Our starting design is a 122-residue nanobody, modelled with its CDRs and part of its framework lying across the strands of an ArsR family transcriptional regulator from Thermoprotei. Every structure and outcome here comes from a computer prediction, and none from the bench.

The target sequence: MVLKISKSNILKIILDELEEAGGAMRDKDLFEILRRDIPDLSMKEFIRYLLILEFNGCIDVSTIGENLRAVNLIKKCQEKEESSSEEES

The starting nanobody: QVQLQESGGGLVQAGGSLRLSCAASGTIISTSHSGWYRQAPGKEREFVATITFNGVTFYADSVKGRFTISRDNAKNTVYLQMNSLKPEDTAVYYCAVKEIGSPTTDYEFRYWGQGTQVTVSS

Numbering runs sequentially along each chain, without an antibody scheme. In CDR2, Phe58 rests on the target's Ala24, Met25, Arg26, Ile64 and Ala70. The nanobody's Phe47, Thr50 and Phe109 also gather around Ile64, while its Tyr37 hydrogen-bonds to that residue's backbone. Nearby, the nanobody's His33 hydrogen-bonds to target Asp60, and its Phe53 lies against target Ile74. This design is our first lead, and changes always refer to the nanobody.

We begin in CDR3 with Ser102Arg + Thr104Ser + Asp106Ser, and predicted affinity stays about level. Ser102 has no steady partner, and the arginine only brushes the target's Phe55. The two new serines give up faint contacts with target Glu54 and Thr63. Little is made or lost, and the lead stays.

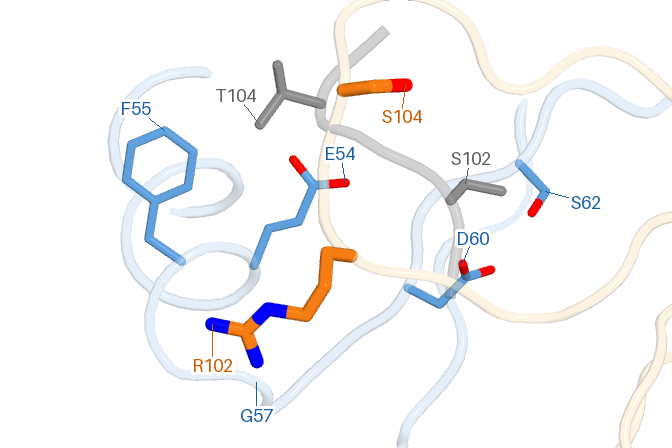
Thr104Ser and Ser102Arg near target Glu54 and Phe55, with old side chains in gray, new ones in orange and target residues in blue. Each close-up shows one of several predicted models, with close polar atoms joined by dashes; a bond that most other predictions lack is treated as absent in the text.

Next comes Phe58Trp, which underperforms in silico. Tryptophan offers a broader ring to the patch around target Met25 and Ile64, but the model cannot place this candidate with confidence. We have no new contacts to explain the drop, and phenylalanine stays.

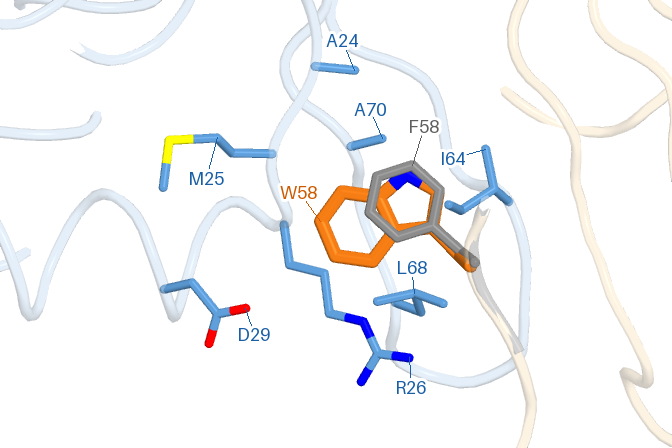
Phe58Trp, laid onto the earlier pose, among target Ala24, Met25, Arg26, Ile64 and Ala70.

With Phe58Arg + Tyr107Trp + Phe109Leu, predicted affinity falls sharply, and no reliable pose emerges. Both phenylalanines lie against target Ile64 in the lead, whereas Tyr107 only grazes target Thr63. A positive charge on a largely nonpolar patch, beside the target's Arg26, is a plausible cost, though we cannot separate the three changes.

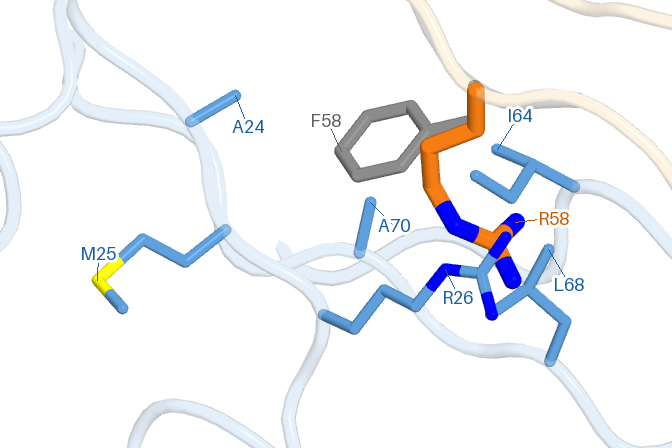
Phe58Arg, laid onto the earlier pose, beside target Met25, Arg26 and Ile64.

The pair Tyr59Ala + Lys98Asn is expected to hurt. Tyr59, in CDR2, hydrogen-bonds to target Arg26 through its backbone, which alanine could in principle still do. Lys98, in CDR3, only just reaches target Ser62. The candidate's placement is uncertain, and those modest contacts do not explain the loss.

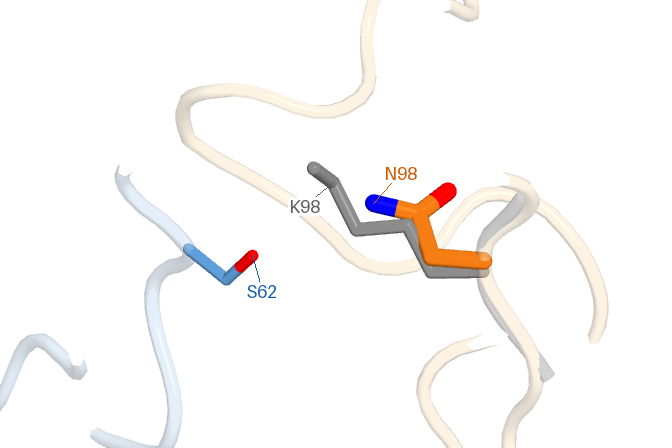
Lys98Asn next to target Ser62.

Glu108Gln makes essentially no difference to the score. Swapping this CDR3 acid for its neutral amide removes a faint touch on target Thr63. Elsewhere, the nanobody's His33 gains a hydrogen bond to target Ser62, while its Tyr37 loses the bond to Ile64 and its Val56 leaves Gly23. These shifts may offset each other, and we keep the lead.

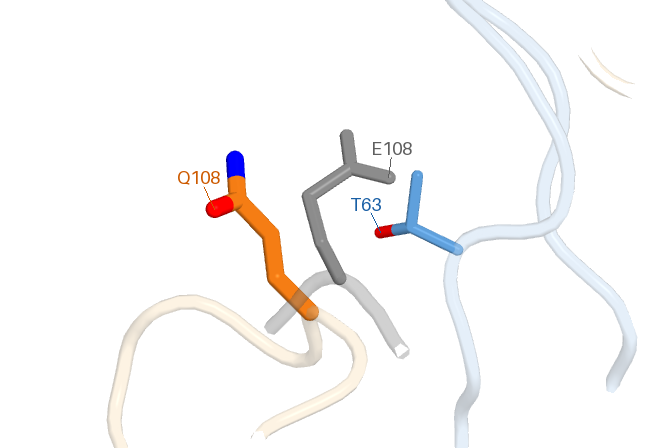
Glu108Gln next to target Thr63.

One position back, Tyr107Arg outperforms the current lead in silico. Where tyrosine merely grazes target Thr63, arginine forms a salt bridge with Glu54 on the target's helix, lies along Val61 and Ser62, and makes a backbone-to-backbone hydrogen bond with Thr63. Its shape seems to suit the site, with a long stem to cover the strand and a charged tip to reach the acid. The nanobody's Tyr37 and Ile100 also gain packing on target Ile64 and Ile74, respectively, although Val56 leaves Gly23. We carry Arg107 forward.

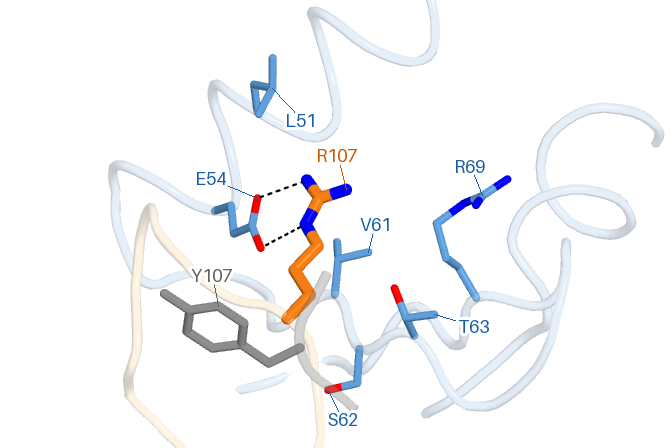
Tyr107Arg with target Glu54, Val61, Ser62 and Thr63.

Asn54Ser + Phe58Tyr + Lys98Gly is far inferior by the score, and the model finds no dependable pose. In the current lead, Asn54 hydrogen-bonds to the backbone of target Gly23 and Leu73, and Lys98 now has a salt bridge to target Asp60 and a hydrogen bond to Ser62. Serine has less reach, glycine cannot form that bridge, and tyrosine brings a hydroxyl to the patch under position 58. Any of these could contribute.

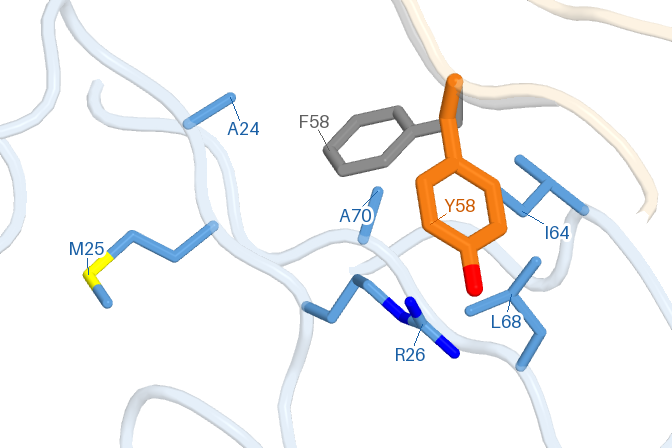
Phe58Tyr, laid onto the earlier pose, among target Ala24, Met25, Arg26, Ile64 and Ala70.

Predicted affinity falls with Arg107Met. Methionine keeps the packing on target Val61 and the backbone bond with Thr63, but loses the Glu54 salt bridge and the contact with Ser62. The nanobody's Lys98 also loses its bridge to Asp60, and its Ile100 comes off Ile74. A long side chain alone appears insufficient, which suggests that the charge matters. Arginine stays.

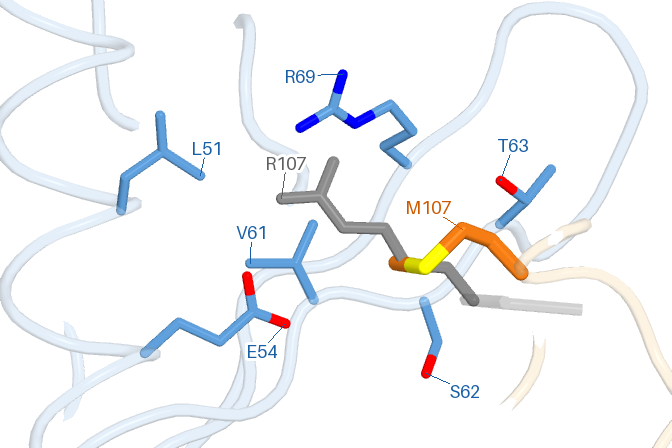
Arg107Met with target Glu54, Val61, Ser62 and Thr63.

Back in CDR2, Thr50Tyr + Phe58Asn underperforms by a wide margin in silico. Both original residues touch target Ile64. The changes put a bulky ring in place of a small threonine, and a short polar amide in place of a ring. Crowding or lost nonpolar contact could be responsible, but without a trustworthy pose we cannot tell.

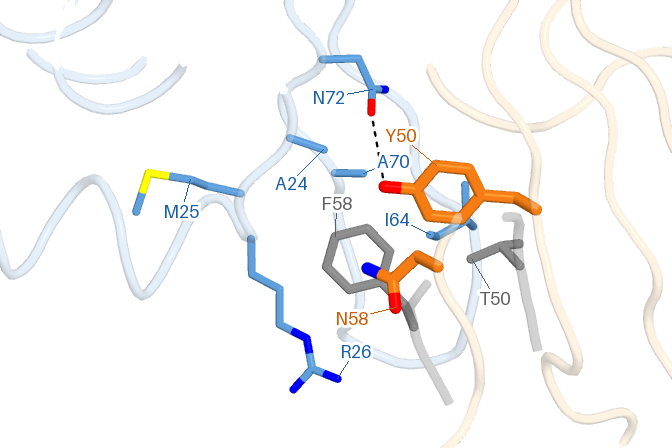
Phe58Asn and Thr50Tyr near target Ala24, Met25, Ile64, Ala70 and Asn72.

For Thr52Leu + Phe58Trp, predicted affinity rises. Tryptophan keeps all of phenylalanine's partners and extends to target Leu68. Leucine only skims target Ala24 and Asn72, where threonine sat against Asn72, and the nanobody's Asn54 loses its packing on Gly23 and its bond to Leu73. Wider nonpolar coverage may outweigh those losses. Remember, though, that Phe58Trp alone scored worse on the starting design. It now has both Leu52 and Arg107 for company, so its value seems to depend on context. Both changes join the lead.

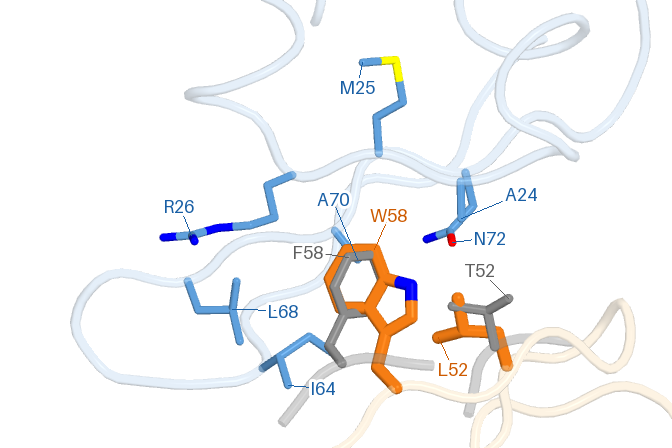
Phe58Trp and Thr52Leu with target Ala24, Met25, Ile64, Leu68, Ala70 and Asn72.

Phe53Asp + Val56Thr + Arg107Asn is expected to hurt a great deal, and its placement is unresolved. In the current lead, Phe53 covers target Asn72 and Ile74, Val56 touches Ala24, and Arg107 pairs with Glu54, despite the target's like-charged Arg69 nearby. The candidate makes two nonpolar side chains polar and removes the charge behind that salt bridge, so the damage may be shared.

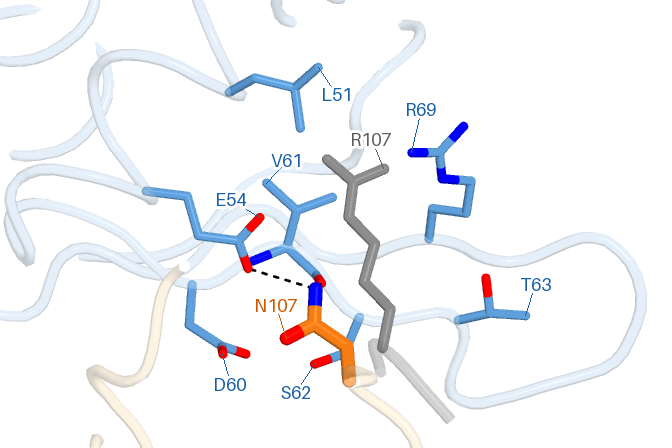
Arg107Asn with target Glu54, Val61, Ser62, Thr63 and Arg69.

The score drops steeply for Thr50Tyr + Phe53Arg + Arg107Gln, again with no credible pose. Glutamine is longer than asparagine but equally unable to form a salt bridge with target Glu54. Meanwhile, a charge replaces the ring on target Ile74, and tyrosine adds bulk beside Ile64. We cannot single out one cause.

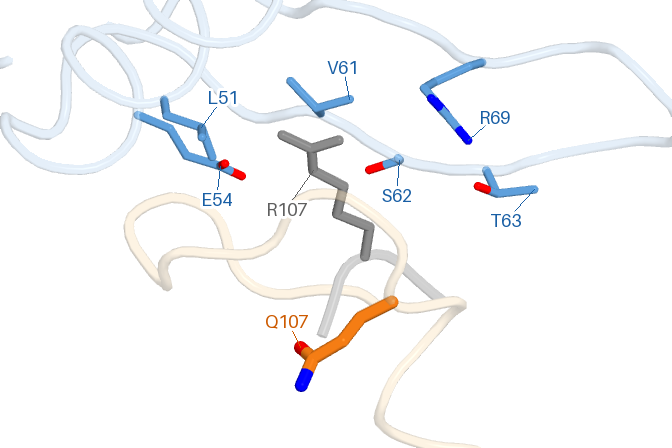
Arg107Gln with target Glu54, Val61, Ser62, Thr63 and Arg69.

Now consider Ile29Val + Ser34Met + Thr104Ser, which is superior by the score. Neither CDR1 position has a steady target contact before or after, and position 104 only brushes target Glu54 either way. The gains appear elsewhere in CDR3, where Thr105 settles against Glu54 and Glu108 hydrogen-bonds to target Thr63. The changes may subtly reposition the loops, but their own contacts do not explain the result. All three go forward.

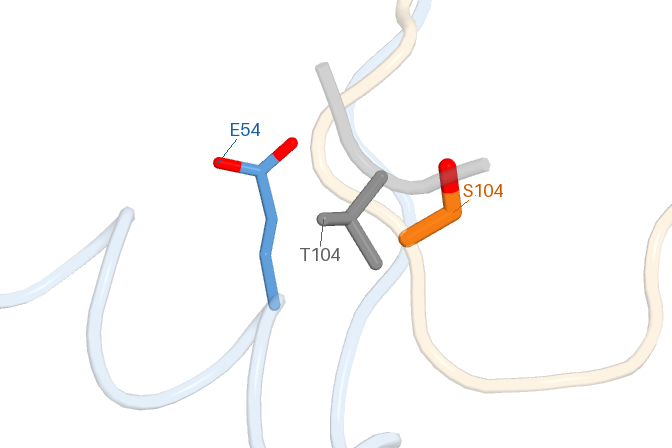
Thr104Ser next to target Glu54.

Asn54Thr + Trp58Tyr + Arg107His sends predicted affinity far down, and the model cannot settle on a pose. Each change disturbs an established contact: Asn54 with the backbone of target Gly23, Trp58 with the patch reaching Leu68, and Arg107 with Glu54. Tyrosine covers less surface than tryptophan, and histidine is shorter than arginine and mostly neutral, so several losses may add up.

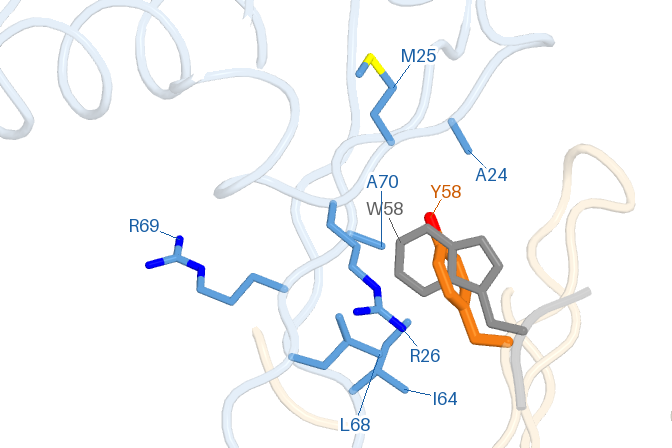
Trp58Tyr among target Ala24, Met25, Arg26, Ile64, Leu68 and Ala70.

On its own, Val56Asp is inferior by the score. Valine sits against target Ala24, whereas aspartate only skims Ala21 and Ala24, neither of which can balance its charge. The surrounding contacts shift too. The nanobody's Phe53 moves from target Ile74 to Gly23 and Ala24, its Asn54 gains a bond to the Ala21 backbone, and its His33 loses hydrogen bonds to Asp60 and Ser62. That looks like a poor exchange, and valine stays.

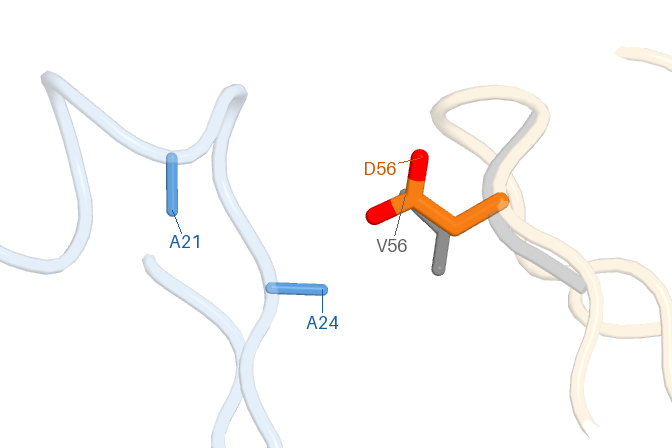
Val56Asp near target Ala21 and Ala24, with the old binder laid onto the new pose.

Lys98Arg underperforms the current lead in silico. Arginine preserves the salt bridge to target Asp60, along with the hydrogen bond and packing at Ser62. Yet we see the same rearrangement as with Val56Asp: the nanobody's His33 lets go of Asp60 and Ser62, and its Phe53 leaves Ile74 for Gly23 and Ala24. Perhaps the larger charged head disturbs His33, which shares its partners. Keeping a residue's own contacts need not preserve those of its neighbours.

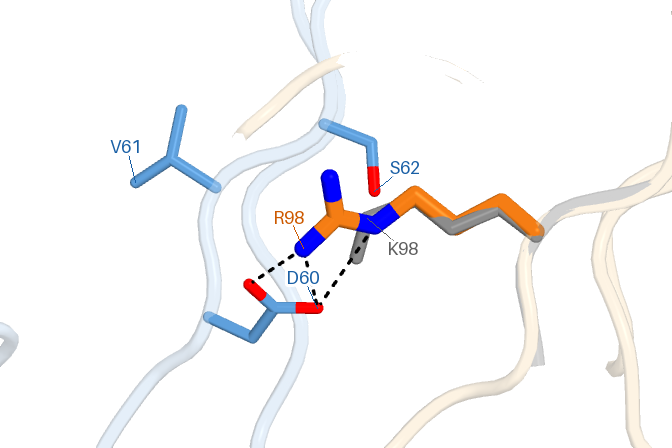
Lys98Arg with target Asp60, Val61 and Ser62, with the old binder laid onto the new pose.

With Ile100His, predicted affinity falls a long way. This CDR3 isoleucine lies against target Asp60 and Ile74, and the histidine candidate has no reliable pose. Because the change comes alone, we can pin the drop on this position. A reasonable inference is that a flat, polar ring is a poor substitute for a branched nonpolar side chain against Ile74.

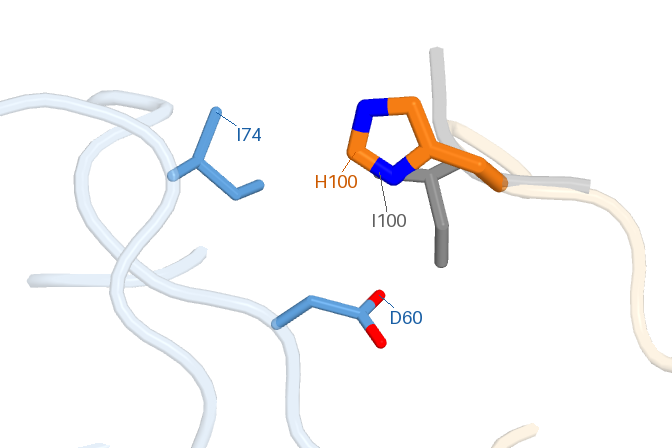
Ile100His beside target Asp60 and Ile74.

The best design overall therefore carries Ile29Val + Ser34Met + Thr52Leu + Phe58Trp + Thr104Ser + Tyr107Arg. It is far superior to the start by the score, and its interface is predicted with confidence.

Its sequence: QVQLQESGGGLVQAGGSLRLSCAASGTIVSTSHMGWYRQAPGKEREFVATILFNGVTWYADSVKGRFTISRDNAKNTVYLQMNSLKPEDTAVYYCAVKEIGSPSTDREFRYWGQGTQVTVSS

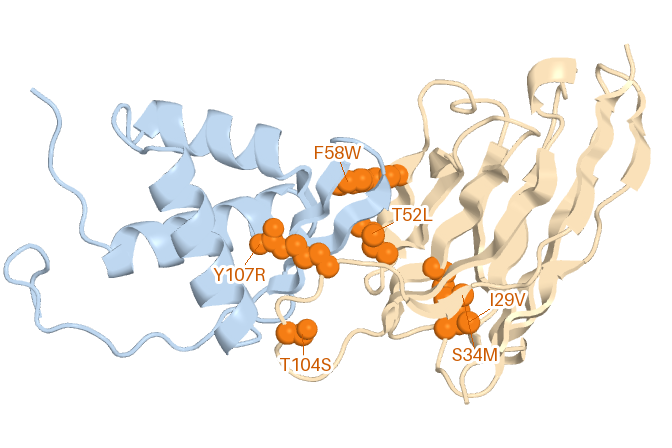
The whole final complex, with the target in pale blue, the nanobody in pale orange and side chains that differ from the start as orange spheres.

So what does this target want? The predictions favor nonpolar and aromatic cover around its Ile64, supplied by the nanobody's Tyr37, Phe47, Thr50, Phe109 and a large ring at position 58. Tryptophan there spans the patch from target Ala24 to Leu68, though it is favored only in a design that also has Leu52 and Arg107. They favor nonpolar side chains at the nanobody's positions 53 and 100, against target Ile74, and at 56, against Ala24, with Asn54 reaching the backbone of target Gly23.

They also favor two well-placed positive charges on the nanobody: Arg107, running along the target's strand to Glu54, and Lys98, facing Asp60 and leaving His33 its hydrogen bonds.

The single changes argue against methionine at nanobody position 107, aspartate at 56, histidine at 100 and even arginine at 98. More tentatively, since these appear only in combinations, the predictions disfavor tyrosine at 50, a charge at 53, tyrosine, arginine or asparagine at 58, and asparagine, glutamine or histidine at 107.